A strand glutamate, lying beside a patch of phenylalanine and valine side chains, marked the binding site on the target, a type II bacterial toxin-antitoxin system ParE-like toxin domain-containing protein. All structures and binding effects described here were computed, not measured.

Target sequence: MRMFEIRSAKAVRKDLKKLSPEVLKNIKTVHFRNIRENPFQPDELGYAFKGMRSCHFSHKGTSYRIIYEIFEKDELIVIVMIGHREGFYEKLKRRLI

Starting antibody Fv: VH: EVQLQESGPSLVKPSQTLSLTCSVTGDHLTLVTDNWIRKFPGNKLEYMGYINYYDFSFYNPSLKSRISITRDTSKNQYYLQLNSVTTEDTATYYCARRYGNSYLEYWGQGTTLTVSS VL: DVLMTQTPLSLPVSLGDQASISCRSSQSLVNSNGNNKLEWYLQKPGQSPKLLIYKASNRASGVPDRFSGSGSGTDFTLKISRVEAEDLGVYYCFQSKTSPETFGAGTKLELK

Co-folded model of the target and the binder:
Amino acid sequence: MRMFEIRSAKAVRKDLKKLSPEVLKNIKTVHFRNIRENPFQPDELGYAFKGMRSCHFSHKGTSYRIIYEIFEKDELIVIVMIGHREGFYEKLKRRLI
Amino acid sequence: EVQLQESGPSLVKPSQTLSLTCSVTGDHLTLVTDNWIRKFPGNKLEYMGYINYYDFSFYNPSLKSRISITRDTSKNQYYLQLNSVTTEDTATYYCARRYGNSYLEYWGQGTTLTVSS
Amino acid sequence: DVLMTQTPLSLPVSLGDQASISCRSSQSLVNSNGNNKLEWYLQKPGQSPKLLIYKASNRASGVPDRFSGSGSGTDFTLKISRVEAEDLGVYYCFQSKTSPETFGAGTKLELK
């Protein structure tokens, strides 16, 4: 299995600052690893977000989403957005459009 | 409908920096990758590199230390900078834009650059 | 880099002939989705390159059905069933599987 490089879009730094230390640790130690190991496992998102994939998880009753995009030819994964499930795709639309 | 147009100098001296602009009109898609390709005398095409929507750039290793691709989304423009040119950089330069599953669907007219003393 | 070898480099034809152009890559062009990342472009005299075929066999919008692409993995073919004057120019295969993306050397389709 090829290992892809993970980079974060600039705006993700603000996303990370809004998360608790526990959630941040969980993301960095578990979820980024899961994405790197099985980047194509989640289905692609719909039209406006074509080519993007979503990793979902819960932490202490709160649902979170990590949006990423794979640039296979460059062996690169870009983390696009991280946040709570509520209002997530509206926020993603504003960030990308 | 979508139109790309290269602009910049037609003649540059060796050791100078080439700067080209690609201007795009008629396009409303936001998930695009902006590419530069050149054609040498003798019809050989070289893919130079790209900048994507997240401002990550990838460059052909043959050009890595000399090339920079940047963009200005408010003007719907993107730019090529190629440092320390030699006569081997004489070519026709094309800008091209990829959409969706990444085909070079739209190309500019091309601009011919000569590098000469 | 992935080497793209086109044959022939020059293809003289009469109008109405069939034409066949081969492209061979030094590595498989099949990506993780099972798609062949192989494209064909035509550059007519005085024009910019135009996309003809993507994913080895899919015609781009507006491309006549006399153009067909075939092949998988490392061996690809572009066929023109009845060459017309507007088909003359240089044909390039192009791989977008692995950076840096690379073109074949081109095949000049020209009148005898």

Numbering ran sequentially along each chain. Antibody residues are labelled heavy or light, and all others belong to the target. Initially, heavy CDR2 lay across the strands carrying E69, F71, L76, V78 and V80, while the light chain met the helical residues E72, K73 and D74.

## Variant 1

Heavy Y54E made the modelled interaction much weaker. The tyrosine had rested against A9, F71, V78 and V80 and hydrogen-bonded to E69, whereas the variant could not be placed reliably. A carboxylate was probably ill suited both to the nonpolar patch and to its acidic neighbour.

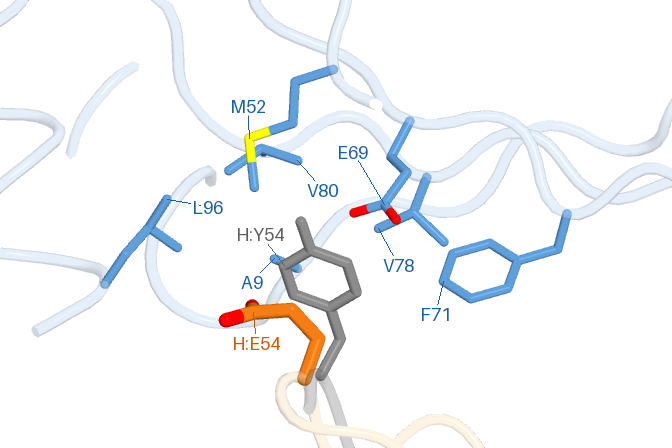
Heavy Y54E is overlaid on the earlier pose, with the old side chain gray, the new one orange and target residues, including E69, F71 and V78, blue. Each close-up shows one of several predicted models, with close polar atoms joined by dashes; the text follows the consensus of the predictions, so the two can differ.

## Variant 2

Heavy L31F + light N31E left the prediction essentially unchanged and was not kept. The phenylalanine touched L96 where the leucine had touched M52, and light E31 put a negative charge near E72. Heavy Y53 gained contacts with E69 and F71, so gains and losses may have cancelled.

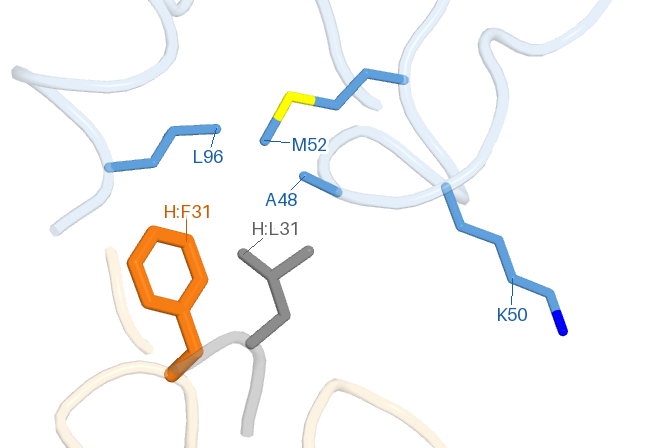
Heavy L31F is shown with target M52 and L96.

## Variant 3

The predicted effect of light E101Q was positive, and this variant became the working design. The CDR3 glutamine still lay against K73 but gave up the glutamate's salt bridge. Heavy L31 gained contact with L96, while heavy Y50 lost its hydrogen bond to K73. These changes did not readily explain the gain.

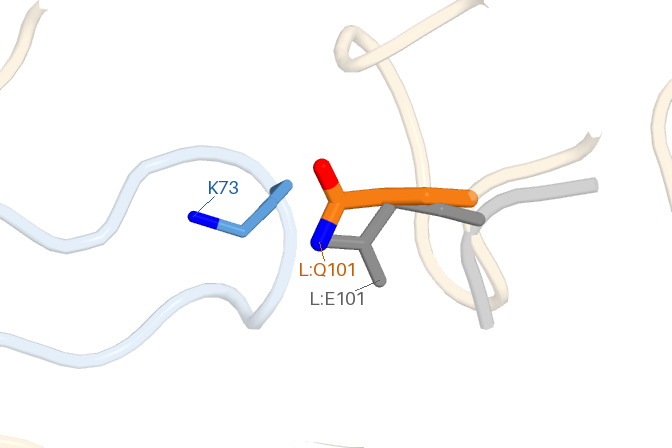
Light E101Q is shown with target K73.

## Variant 4

With heavy Y54N+F58M+R98Y, the modelled interaction became far weaker. Heavy N54 retained only V78 from the tyrosine's partners, heavy M58 lost L76, and the pose shifted. Heavy Y98 removed a positive charge near K73 but hardly reached it. Lost aromatic packing was a plausible cause, although the replacements were not separated.

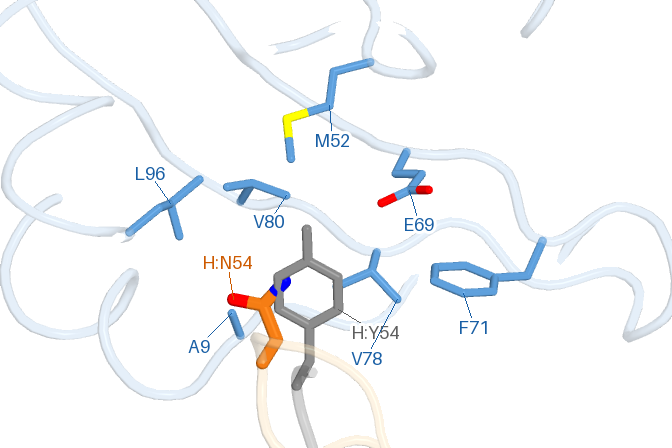
Heavy Y54N is shown with target E69, F71, V78 and V80.

## Variant 5

Heavy Y54T weakened the modelled interaction. In a shifted pose, threonine touched V78 and formed a backbone hydrogen bond with R7, but lacked the tyrosine's contacts with A9, E69, F71 and V80. It appeared too short to span the patch.

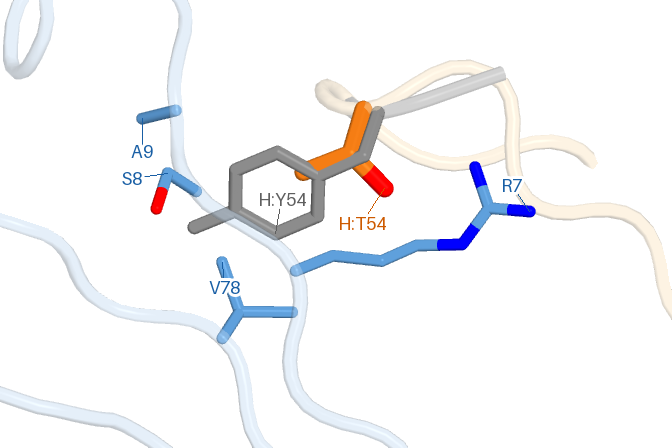
Heavy Y54T is shown near target R7 and V78, with the old binder overlaid on the new pose.

## Variant 6

Heavy N101Q + light S32T strengthened the modelled interaction, and both replacements entered the working design. In heavy CDR3, the asparagine had only grazed K50 and G51; the longer glutamine hydrogen-bonded to E69 and the I70 backbone and lay against F71. Light T32 preserved the serine's contacts with F40 and E72, while heavy Y53 moved its hydrogen bond from the L96 backbone to E69. The added reach may have helped, but neither replacement was tested alone.

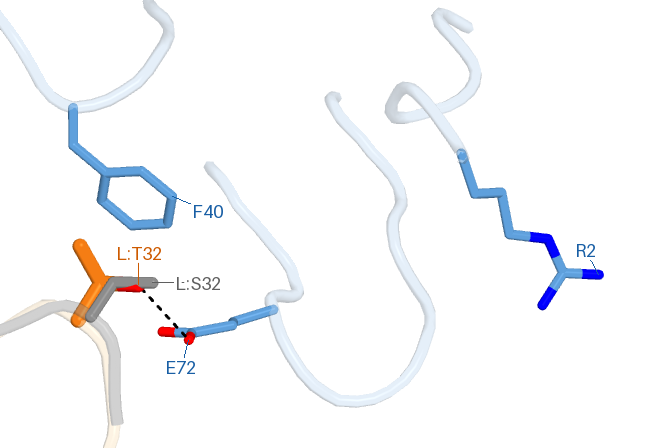
Light S32T is shown with target R2, F40 and E72.

## Variant 7

Heavy L31Y+N52K+F58I had a strongly negative predicted effect. Heavy Y31 left L96 for M52 and the K50 backbone, heavy K52 added a salt bridge to E69, and heavy I58 still met D74 and L76. However, heavy Y53 lost E69 and heavy Y50 lost its packing against D74, suggesting that the new contacts displaced more useful ones.

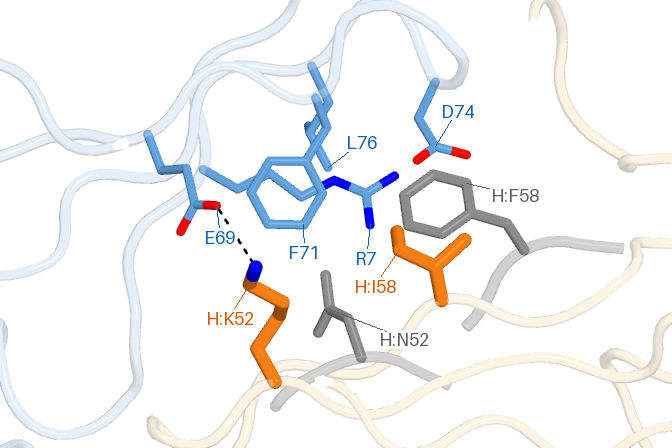
Heavy N52K+F58I is shown with target E69, F71, D74 and L76.

## Variant 8

The modelled interaction weakened sharply with heavy F56A + light S99E, and no dependable pose emerged. Heavy F56 had covered R7, S8 and V78, and light S99 had hydrogen-bonded to D74 and the K73 backbone. Removing the ring, placing an acid beside D74, or both could have been responsible.

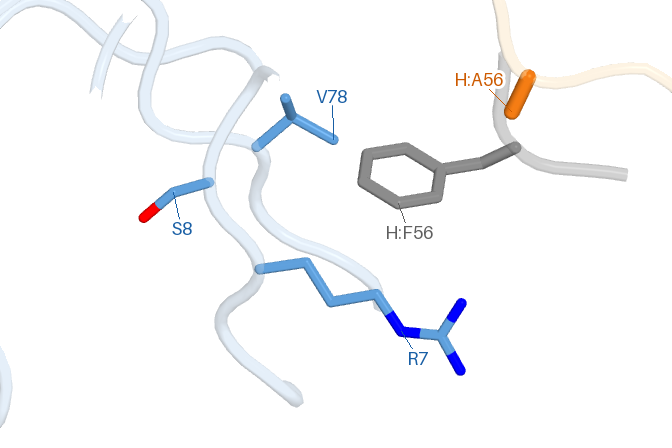
Heavy F56A is shown with target R7, S8 and V78.

## Variant 9

For heavy L31Y+Y50F + light N33Y, the predicted effect was large and negative. Lacking a hydroxyl, heavy F50 lost the hydrogen bond to D74 and settled against F71. Heavy Y31 turned from L96 to A48, and light Y33 kept a bond to R53 but exchanged E44 for F40. Heavy N52 and heavy Y53 both lost F71, leaving several possible causes.

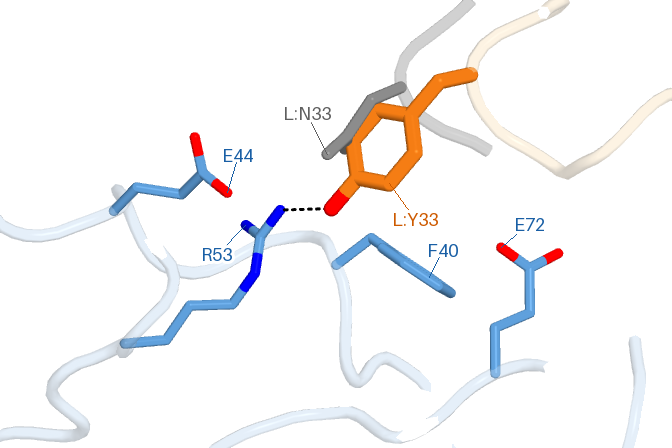
Light N33Y is shown with target F40, E44 and R53.

## Variant 10

Heavy Y53F+Y54F greatly weakened the modelled interaction. Both tyrosines had hydrogen-bonded to E69. Heavy F54 still covered the nonpolar patch, but heavy F53 left E69 and F71 and merely brushed L96. Because only the hydroxyls were removed, at least one of their bonds to E69 probably mattered.

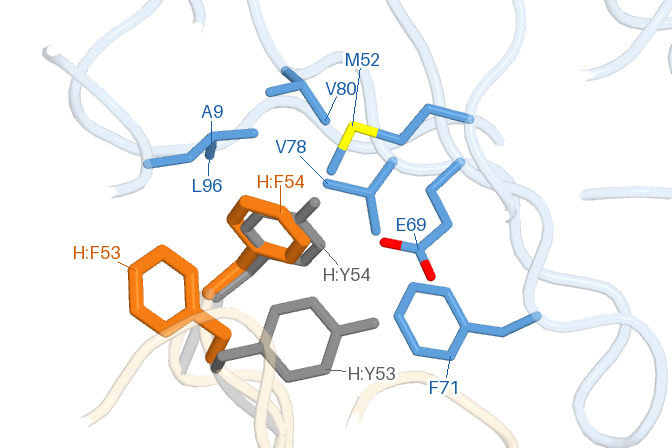
Heavy Y53F+Y54F is shown with target E69, F71, V78 and L96.

## Variant 11

Heavy L31Y+Y54F gave a much weaker modelled interaction. Heavy F54 kept V78 and V80 but lost E69 and F71, and light N33 lost its bonds to E44 and R53. Heavy Y31 traded L96 for M52 and hydrogen bonds to E69 and the K50 backbone, which apparently did not compensate.

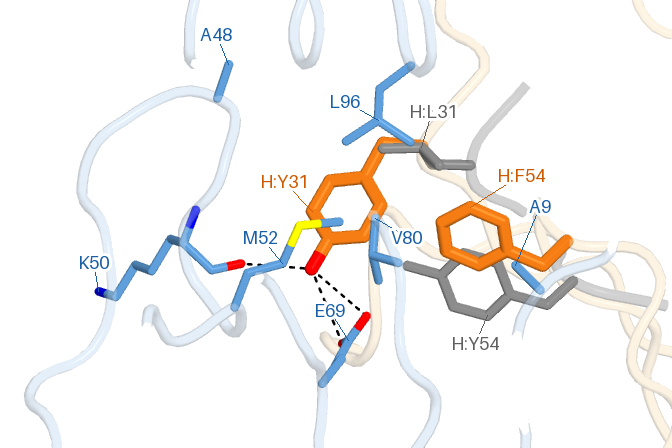
Heavy L31Y+Y54F is shown with target K50, M52, E69 and V80.

## Variant 12

The predicted effect of heavy Y50R+F56L+F58D was strongly negative, and the complex could not be modelled with confidence. The original rings had covered a stretch from K73 and D74 through L76 to V78 and R7. Charged or smaller side chains probably matched this surface poorly, and heavy D58 may have been repelled by D74.

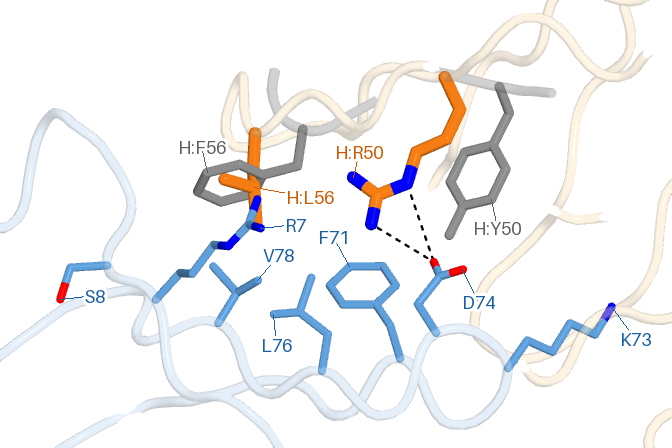
Heavy Y50R+F56L is shown with target R7, K73, D74 and V78.

## Variant 13

Heavy Y54S + light K97R made the modelled interaction weaker. Serine kept only the V78 contact and the pose shifted, as it had with asparagine and threonine. Light R97 formed a salt bridge with E72, which the lysine had scarcely reached, but this seemed insufficient to offset the missing ring.

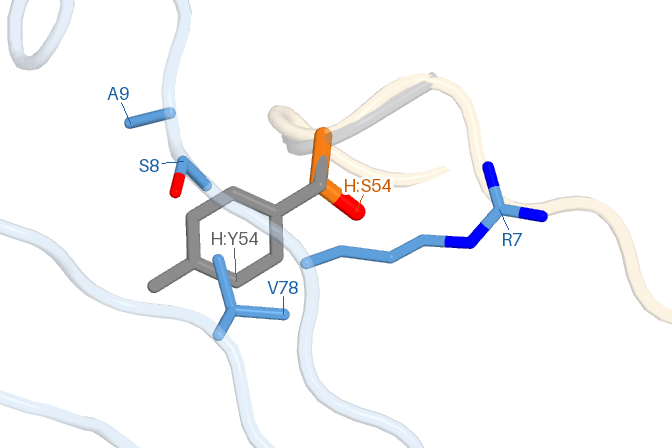
Heavy Y54S is shown near target A9 and V78, with the old binder overlaid on the new pose.

## Variant 14

Heavy T33S+G100R + light K97A had a positive predicted effect and became the working design. Where glycine had made no lasting contact, heavy R100 formed a salt bridge with E69, lay along M52 and hydrogen-bonded to the A48 and K50 backbones. Heavy position 33 stayed off the interface, and light position 97 remained marginal. The long, cationic arginine suited this acid and its adjoining loop, although its contribution was not isolated.

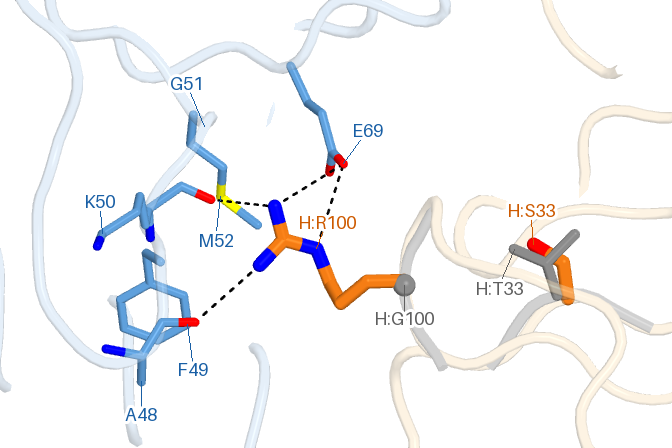
Heavy T33S+G100R is shown with target A48, K50, M52 and E69.

## Variant 15

Heavy F58M was about neutral in the prediction and was not adopted. Methionine met D74 and L76 as phenylalanine had, while light S99 lost a hydrogen bond to the K73 backbone. A flexible nonpolar side chain thus seemed adequate here, which pointed to the other replacements as the likelier problem in variant 4.

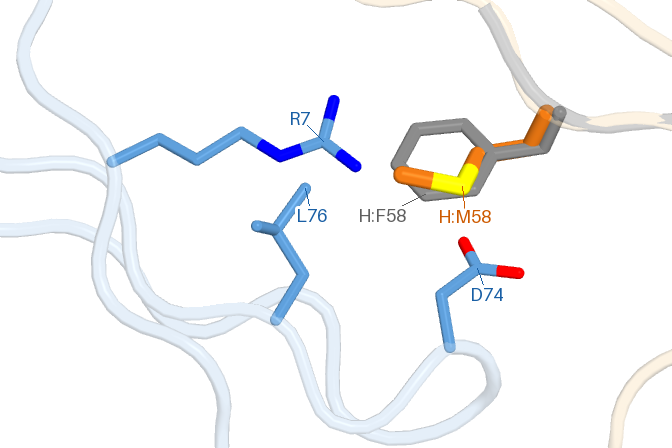
Heavy F58M is shown with target D74 and L76.

## Variant 16

Light Q101E, a return to the starting residue, made no appreciable difference to the modelled interaction, so glutamine was retained. Packing against K73 persisted and the salt bridge returned. Together with variant 3, this suggested that the charge pair offered little net benefit.

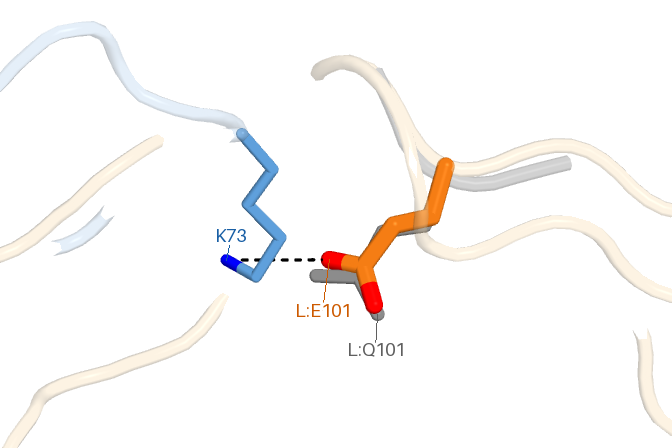
Light Q101E is shown with target K73.

## Final design and target preferences

Variant 14 was the best design overall, carrying heavy T33S+G100R+N101Q and light S32T+K97A+E101Q. Its modelled interaction was much stronger than that of the starting antibody, and its interface was predicted with confidence.

Final sequences: VH: EVQLQESGPSLVKPSQTLSLTCSVTGDHLTLVSDNWIRKFPGNKLEYMGYINYYDFSFYNPSLKSRISITRDTSKNQYYLQLNSVTTEDTATYYCARRYRQSYLEYWGQGTTLTVSS VL: DVLMTQTPLSLPVSLGDQASISCRSSQSLVNTNGNNKLEWYLQKPGQSPKLLIYKASNRASGVPDRFSGSGSGTDFTLKISRVEAEDLGVYYCFQSATSPQTFGAGTKLELK

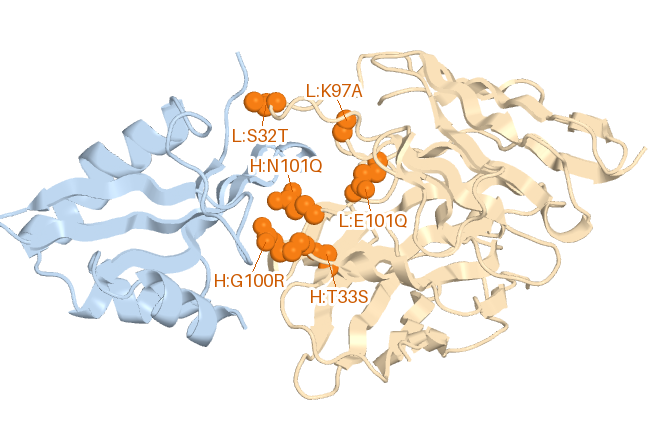
The final complex is shown with the target pale blue, the antibody pale orange and the replaced side chains as orange spheres.

The predictions favored surrounding target E69 with hydrogen-bond donors while covering the adjacent nonpolar strands. Tyrosine at heavy 54 did both, supported by tyrosine at heavy 53, arginine at heavy 100 and glutamine at heavy 101. The favored designs also kept tyrosine at heavy 50 for D74, an aromatic ring at heavy 56, phenylalanine or methionine at heavy 58, and small hydroxyl side chains at light 32 and light 99 for E72 to D74.

The predictions disfavored small or acidic residues at heavy 54 and removal of the paired hydroxyls at heavy 53 and 54. Tyrosine at heavy 31 and acids facing D74 also fared poorly, though only tested in combinations. An added salt bridge was no guarantee of a predicted gain, particularly when existing tyrosine contacts were lost.